# Fitting a nanobody to a Thermus DUF3234 protein

A leucine sits in a loop of the DUF3234 domain-containing protein from Thermus, and the starting nanobody gathers side chains around it. Everything said here about binding, structures and outcomes alike, is computed rather than measured.

Target: MAPDLSGTWYVLEGDPGEHLVVEALGERLSGIWTSRELAEAFLAHHPHLGMRVSALESRALKEAYLRALGMLQVEAVMVDYRPGTHRAQVARVKDLLEEVRRA

Starting binder: QVQLQESGGGLVQAGGSLRLSCAASGTIFSIDIMGWYRQAPGKERELVASIKSGGNIKYADSVKGRFTISRDNAKNTVYLQMNSLKPEDTAVYYCAVLVRRRGSRGVLYLYWGQGTQVTVSS

Backbone model:
């Protein structure tokens, strides 16, 4: 079942234009969490990142985030990622952008 | 609904060779990327090699020229041929895949295996 991304997105941001980028199988990914609690739990495992949880409550904020990821050559995100698990859902930035524009 | 089974690990003397295999099974529509990570005790997990469905390959600098990744798309299996093994290659090796499951419509999944131990004695 695909994750429900119709609500608020929680993401990690640092200084202006700075977003989480991680490596998976040689690819650059960022992260979206469907609750603040999940994003804060990830950040607690990575306190040295110097980032904070930001809420993306509107289509405009979501679209701006996705376009910023494109500029960082990040083409996918992990959804509700929990460190140490053996599985993570992944969504492509281009697919998310299409969905945000349609909603 | 996707399982990964690593095999081929073991104990080998320095300078020897091992071939790791990882078969992916379950509700698979397509596999975009397959690869291998390793983690030595007390160290962070590191990417060893990855191979895309289109054939693009990446290697860690520490294994270039010694390790070869390949995949058999008919068997949904990825291999790592490890030659000229050194004691510093000792680690648990993990298979990982980026797959699209049947019925997931545009959603991809990363899966990680349980790992197979490789021990290189001096």
């Amino acid at each position: 079942m695909a994750p429900d991304l119709s609500g608020t997105w929680y993401v990690l941001e640092g200084d202006p234009g700075e977003h989480l980028v991680v490596e998976a199988l040689g690819e650059r990914l960022s992260g979206i969490w469907t609750s603040r609690e999940l994003a804060e739990a990830f950040l607690a495992h990575h306190p040295h990142l110097g980032m904070r949880v930001s809420a993306l409550e509107s289509r405009a904020l979501k679209e701006a985030y996705l376009r910023a990821l494109g500029m960082l050559q990040v083409e996918a995100v992990m959804v509700d990622y929990r460190p140490g698990t053996h599985r993570a859902q992944v969504a492509r930035v281009k697919d998310l952008l299409e969905e945000v524009r349609r909603a | 609904q996707v399982q990964l089974q690593e095999s081929g690990g073991g104990l080998v003397q320095a300078g020897g060779s091992l071939r790791l295999s990882c078969a992916a099974s379950g509700t698979i529509f397509s596999i975009d990327i397959m690869g291998w990570y390793r983690q030595a005790p007390g160290k962070e997990r590191e990417l060893v090699a990855s191979i895309k469905s289109g054939g693009n390959i990446k290697y860690a600098d520490s294994v270039k020229g010694r390790f070869t990744i390949s995949r058999d798309n008919a068997k949904n299996t990825v291999y790592l041929q490890m030659n000229s093994l050194k004691p510093e290659d000792t680690a648990v090796y993990y298979c990982a895949v980026l797959v699209r499951r049947r019925g997931s419509r545009g959603v991809l999944y990363l899966y990680w295996g349980q790992g197979t131990q490789v021990t290189v004695s001096s």

Numbering is sequential along each chain, not by an antibody scheme. That leucine is target L25, which lies with A24, M78 and V90 in a nonpolar patch flanked by E27, R87 and R92. The binder's CDR3 loop and the framework just after it form backbone hydrogen bonds with target H86, A88 and V90. Each trial mutates the best binder so far, called the parent.

## Trial 1: D32Y and Y111F

In CDR1, D32 forms a salt bridge with target R92; in CDR3, Y111 rests against target R87. The predicted effect of D32Y with Y111F on binding is unfavorable. F111 keeps its contact, but Y32 finds no stable partner, and binder L110 loses target A24, M78 and V90. The missing salt bridge and poorer packing probably both contribute.

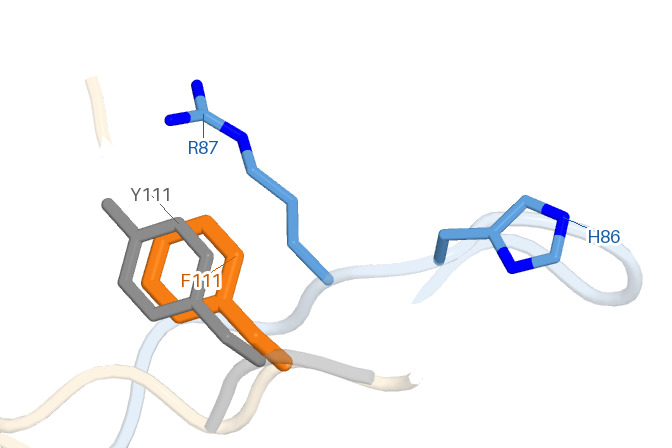
Y111F beside target H86 and R87, with the old side chain gray, the new one orange and target residues blue. Throughout, dashed lines are the polar contacts of just the one model drawn; the description keeps to bonds found in a majority of the models.

## Trial 2: D32E and Y111V

The same positions, facing target R92 and R87, now receive D32E and Y111V. The parent is predicted to be outperformed, so both mutations carry forward. E32 keeps the salt bridge, and V111 still meets R87. Binder Y37 gains packing with target L25, while binder R101 is no longer near target R87, which may ease repulsion.

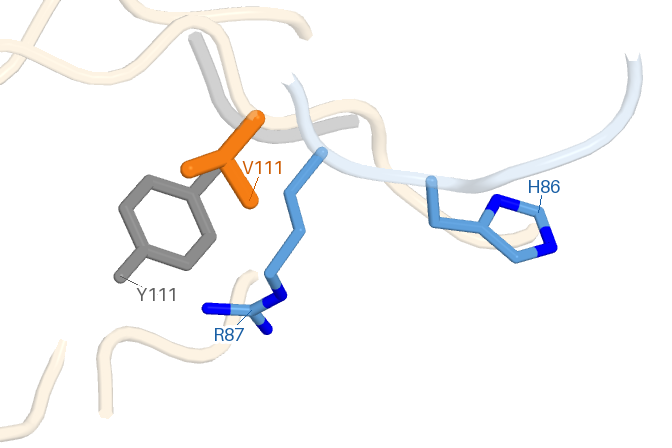
Y111V beside target H86 and R87.

## Trial 3: R101S and V107A

In the parent's CDR3, R101 has no lasting contact and V107 leans on target Q89. By prediction, R101S with V107A likely enhances binding, and this becomes the parent. Neither new residue holds a contact, though binder Y109 now packs against target R87. Shedding positive charge near an arginine-bearing surface may help, but neither mutation is tested alone.

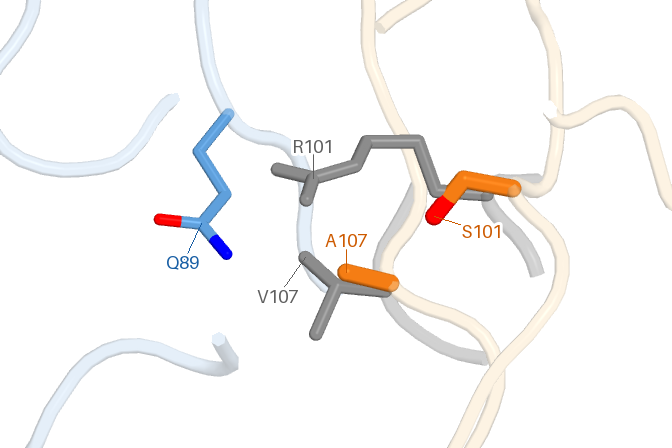
V107A and R101S with target Q89.

## Trial 4: S50P and L110K

S50 in CDR2 touches target L25. L110 in CDR3 nestles among target A24, L25, M78 and V90, its backbone hydrogen-bonded to A88. After S50P and L110K, the binder is expected to bind far more loosely. No reliable complex emerges. Burying lysine's charge is probably costly, and proline may distort the backbone.

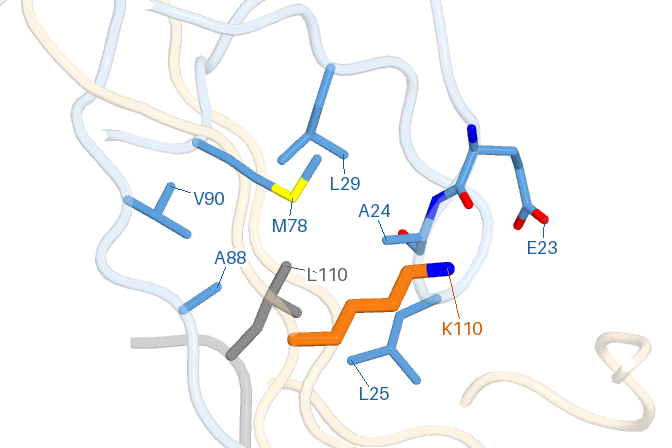
L110K overlaid on the parent's pose, among target A24, L25, M78 and V90.

## Trial 5: Y109K and L110V

Y109 in CDR3 lies against target R87 and Q89, while L110 occupies the nonpolar patch. For Y109K with L110V, the computed call is strongly unfavorable. The binder cannot be placed with confidence. Valine may be too short for the patch, and target R87 may repel lysine.

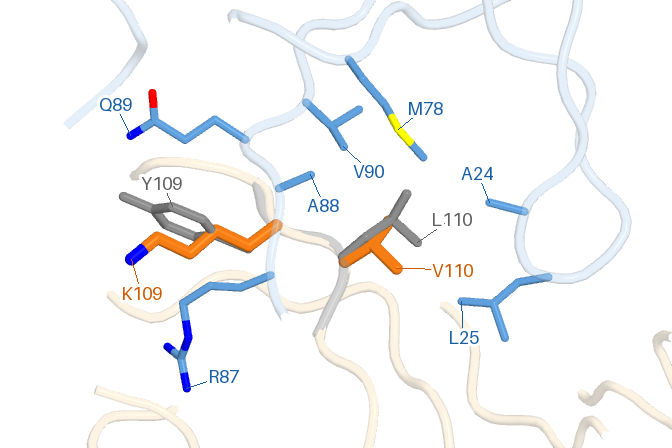
L110V and Y109K with target L25, M78, R87, Q89 and V90.

## Trial 6: Y109K and V111T

Y109K again replaces the ring facing target R87 and Q89, while V111T changes a residue grazing target H86 and R87. The parent is predicted to remain the better binder. K109 only brushes target A88, although T111 packs against R87 and binder K58 gains a salt bridge to target E27. Trading aromatic packing for positive charge plausibly outweighs those gains.

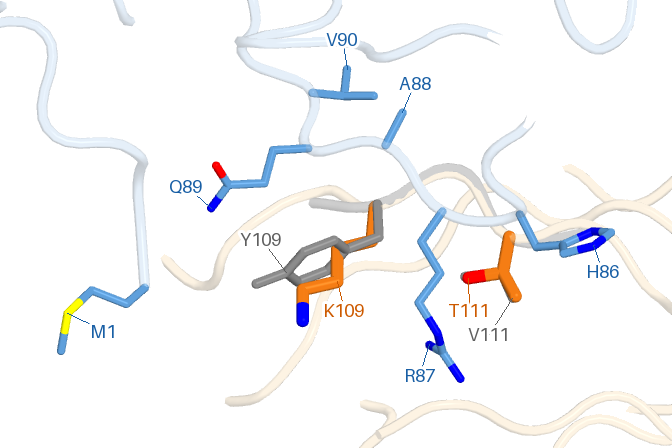
Y109K and V111T with target H86, R87, A88 and Q89.

## Trial 7: G35L and L110G

G35 in CDR1 just reaches target L25, and L110 fills the patch. By prediction, G35L with L110G likely diminishes binding greatly. No dependable pose results. Glycine removes the packing side chain at 110, and leucine at 35 may crowd the interface.

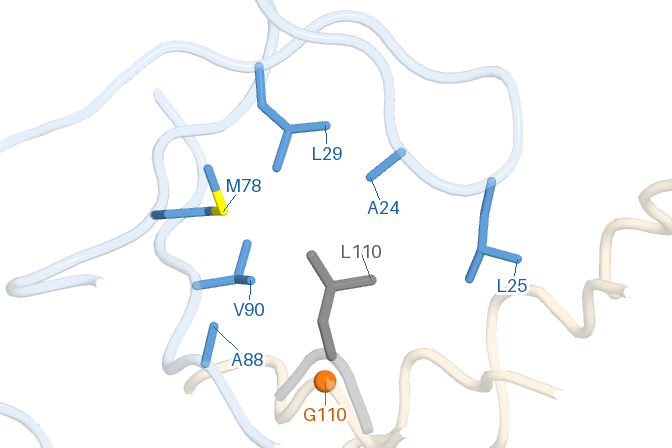
L110G overlaid on the parent's pose, with target A24, L25, M78 and V90.

## Trial 8: L108V and V111Y

L108 in CDR3 pairs its backbone with target V90 and packs against V90 and R92; V111 skims target H86 and R87. After L108V and V111Y, modelled binding is looser. Y111 meets R87, and V108 keeps its V90 contacts but loses R92. Valine, which branches close to the backbone, may fit less well than leucine.

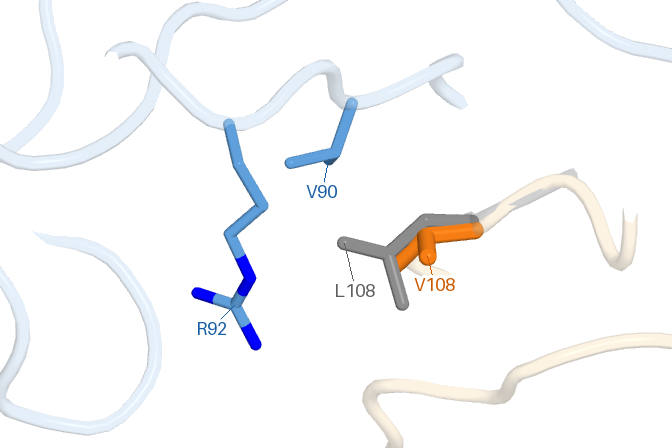
L108V beside target V90 and R92.

## Trial 9: R105K and L110R

R105 in CDR3 has no steady partner, whereas L110 sits against target L25 and its nonpolar neighbors. The binding prediction for R105K with L110R is strongly unfavorable. No trustworthy arrangement is found. R105K is conservative, so arginine's charge and bulk in the patch are the likelier cause.

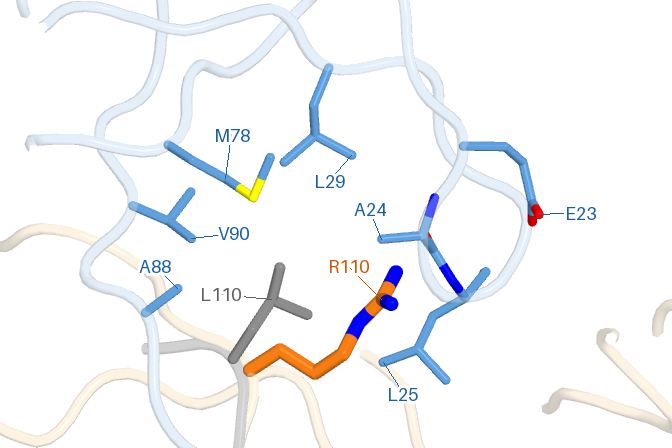
L110R overlaid on the parent's pose, among target E23, L25, M78 and V90.

## Trial 10: R100E and G106N

In CDR3, R100 lies near the similarly charged target R92, and G106 makes no lasting contact. With R100E and G106N, the parent is predicted to be outperformed, and both are kept. E100 lightly touches R92, N106 brushes target A2, and binder Q1 gains packing with target R87. Since the mutated residues make such light contact, relief of repulsion is a plausible explanation.

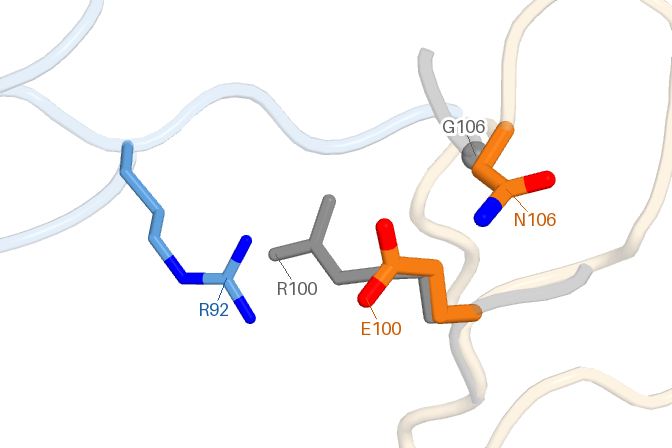
R100E and G106N with target R92.

## Trial 11: L108I and Y109F

L108 contacts target V90 and R92, and Y109 contacts target R87 and Q89. As modelled, L108I with Y109F likely diminishes binding. Both new residues retain those partners, and only binder Q1's packing against R87 disappears. The contacts do not readily explain this result.

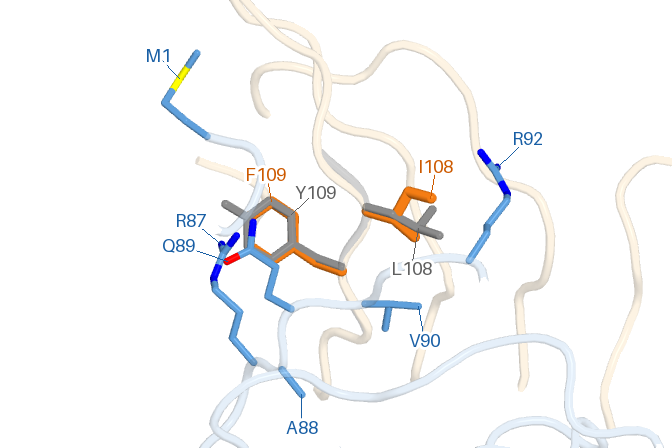
L108I and Y109F with target R87, Q89, V90 and R92.

## Trial 12: L98F and L110H

L98 in CDR3 touches target V90, at the patch that L110 fills. After L98F and L110H, the binder is expected to bind more loosely. F98 also reaches target A24, L25, E27 and L29, and binder E100 gains a salt bridge to target R92. H110 keeps its backbone bond but packs only against L25, suggesting that added contacts nearby cannot replace leucine's fit.

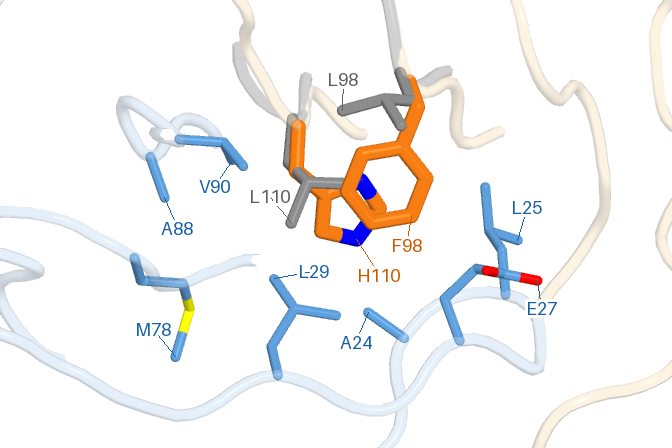
L110H and L98F with target L25, E27, L29, M78 and V90.

## Trial 13: L98F and L108I

Both leucines rest on target V90, and L108 also meets target R92. For L98F with L108I, the computed call is unfavorable. I108 preserves its contacts and F98 adds target L25, E27 and L29, but binder L110 loses M78 and V90. The ring may displace L110, though isoleucine could share the blame.

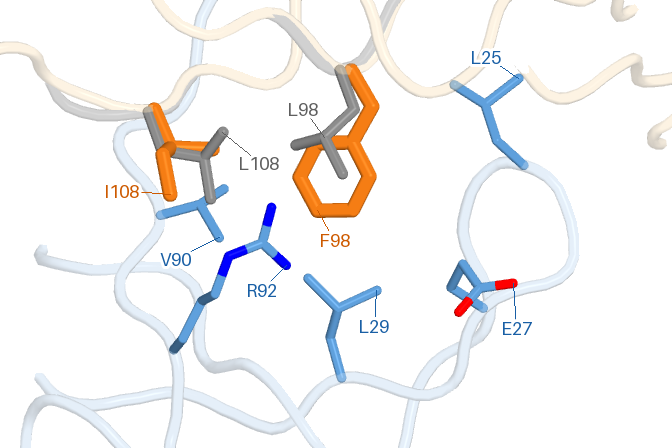
L108I and L98F with target L25, E27, L29, V90 and R92.

## Trial 14: E100V and L110V

E100 grazes target R92, and L110 spans the patch. Against E100V with L110V, the parent is predicted to stay the better binder. V100 has no stable contact, V110 keeps only its backbone bond to target A88, and binder L98 loses target V90. Nonpolar character without leucine's reach appears insufficient at 110.

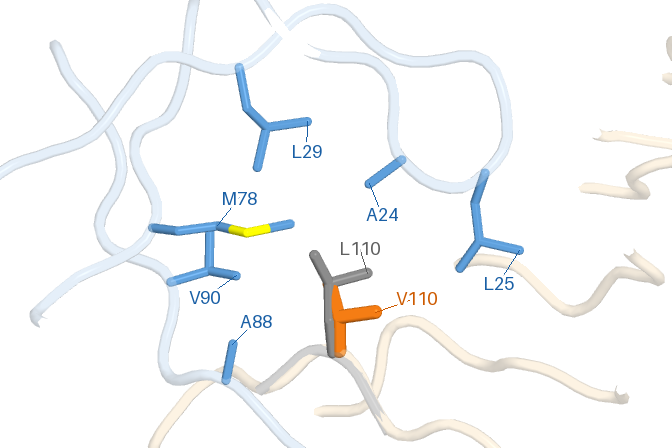
L110V with target A24, L25, M78, A88 and V90.

## Trial 15: S50D and L110R

In this parent, S50 only skims target L25, against which L110 packs. By prediction, S50D with L110R likely diminishes binding greatly. The complex is too uncertain to read contacts from. Both mutations bring charge to nonpolar surface, probably at a high cost in lost hydration.

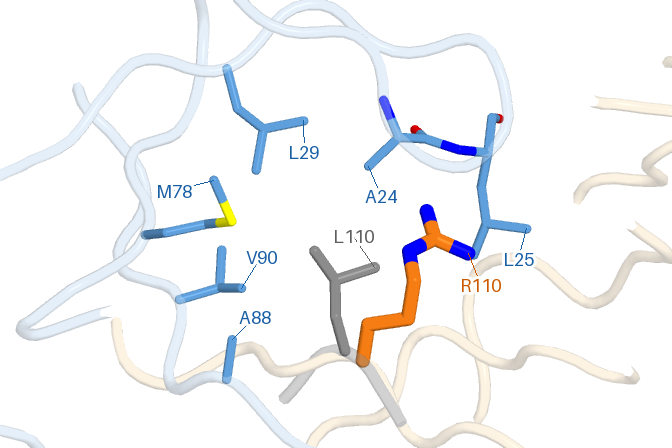
L110R overlaid on the parent's pose, with target A24, L25, M78 and V90.

## Trial 16: V97I and L110K

V97 in CDR3 has marginal contact with target L25, while L110 sits within the patch. After V97I and L110K, predicted binding is far looser. No credible pose appears. As in trial 4, lysine in nonpolar surroundings is the main suspect.

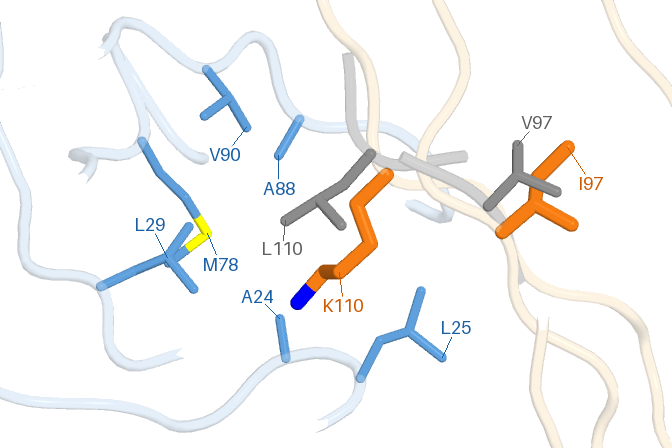
L110K and V97I with target A24, L25, M78 and V90.

## What this target wants

The best design comes from trial 10 and carries D32E, R100E, R101S, G106N, V107A and Y111V. It is predicted to bind far better than the start, with a confidently modelled interface.

Final binder: QVQLQESGGGLVQAGGSLRLSCAASGTIFSIEIMGWYRQAPGKERELVASIKSGGNIKYADSVKGRFTISRDNAKNTVYLQMNSLKPEDTAVYYCAVLVESRGSRNALYLVWGQGTQVTVSS

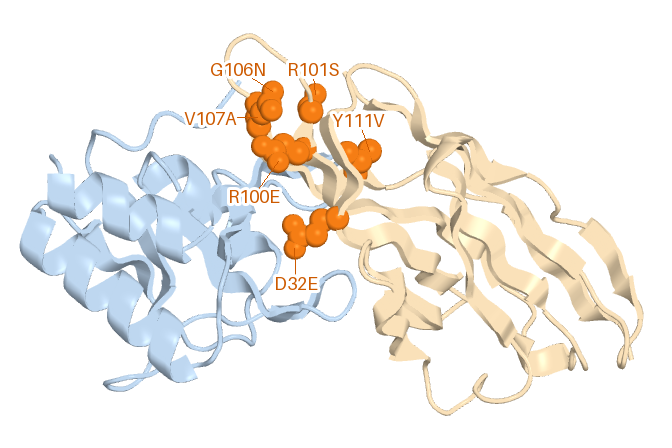
The final complex, with the target pale blue, the binder pale orange and side chains that differ from the start as orange spheres.

The predictions favor leucine at binder position 110, against target A24, L25, M78 and V90. Every replacement tried fares worse, though always alongside another mutation. They also favor keeping binder L98, L108 and Y109, and the backbone bonds from binder L108, L110 and W112 to target V90, A88 and H86. Binder I33, Y37, L47 and A96 surround target L25, and binder K52 pairs with target E27, but these positions go untested.

The predicted gains arise around this core, in designs with an acid at 32 facing target R92, valine at 111 and less positive charge at 100 and 101. The predictions argue against charged or smaller residues at 110, phenylalanine at 98, valine or isoleucine at 108, and lysine at 109.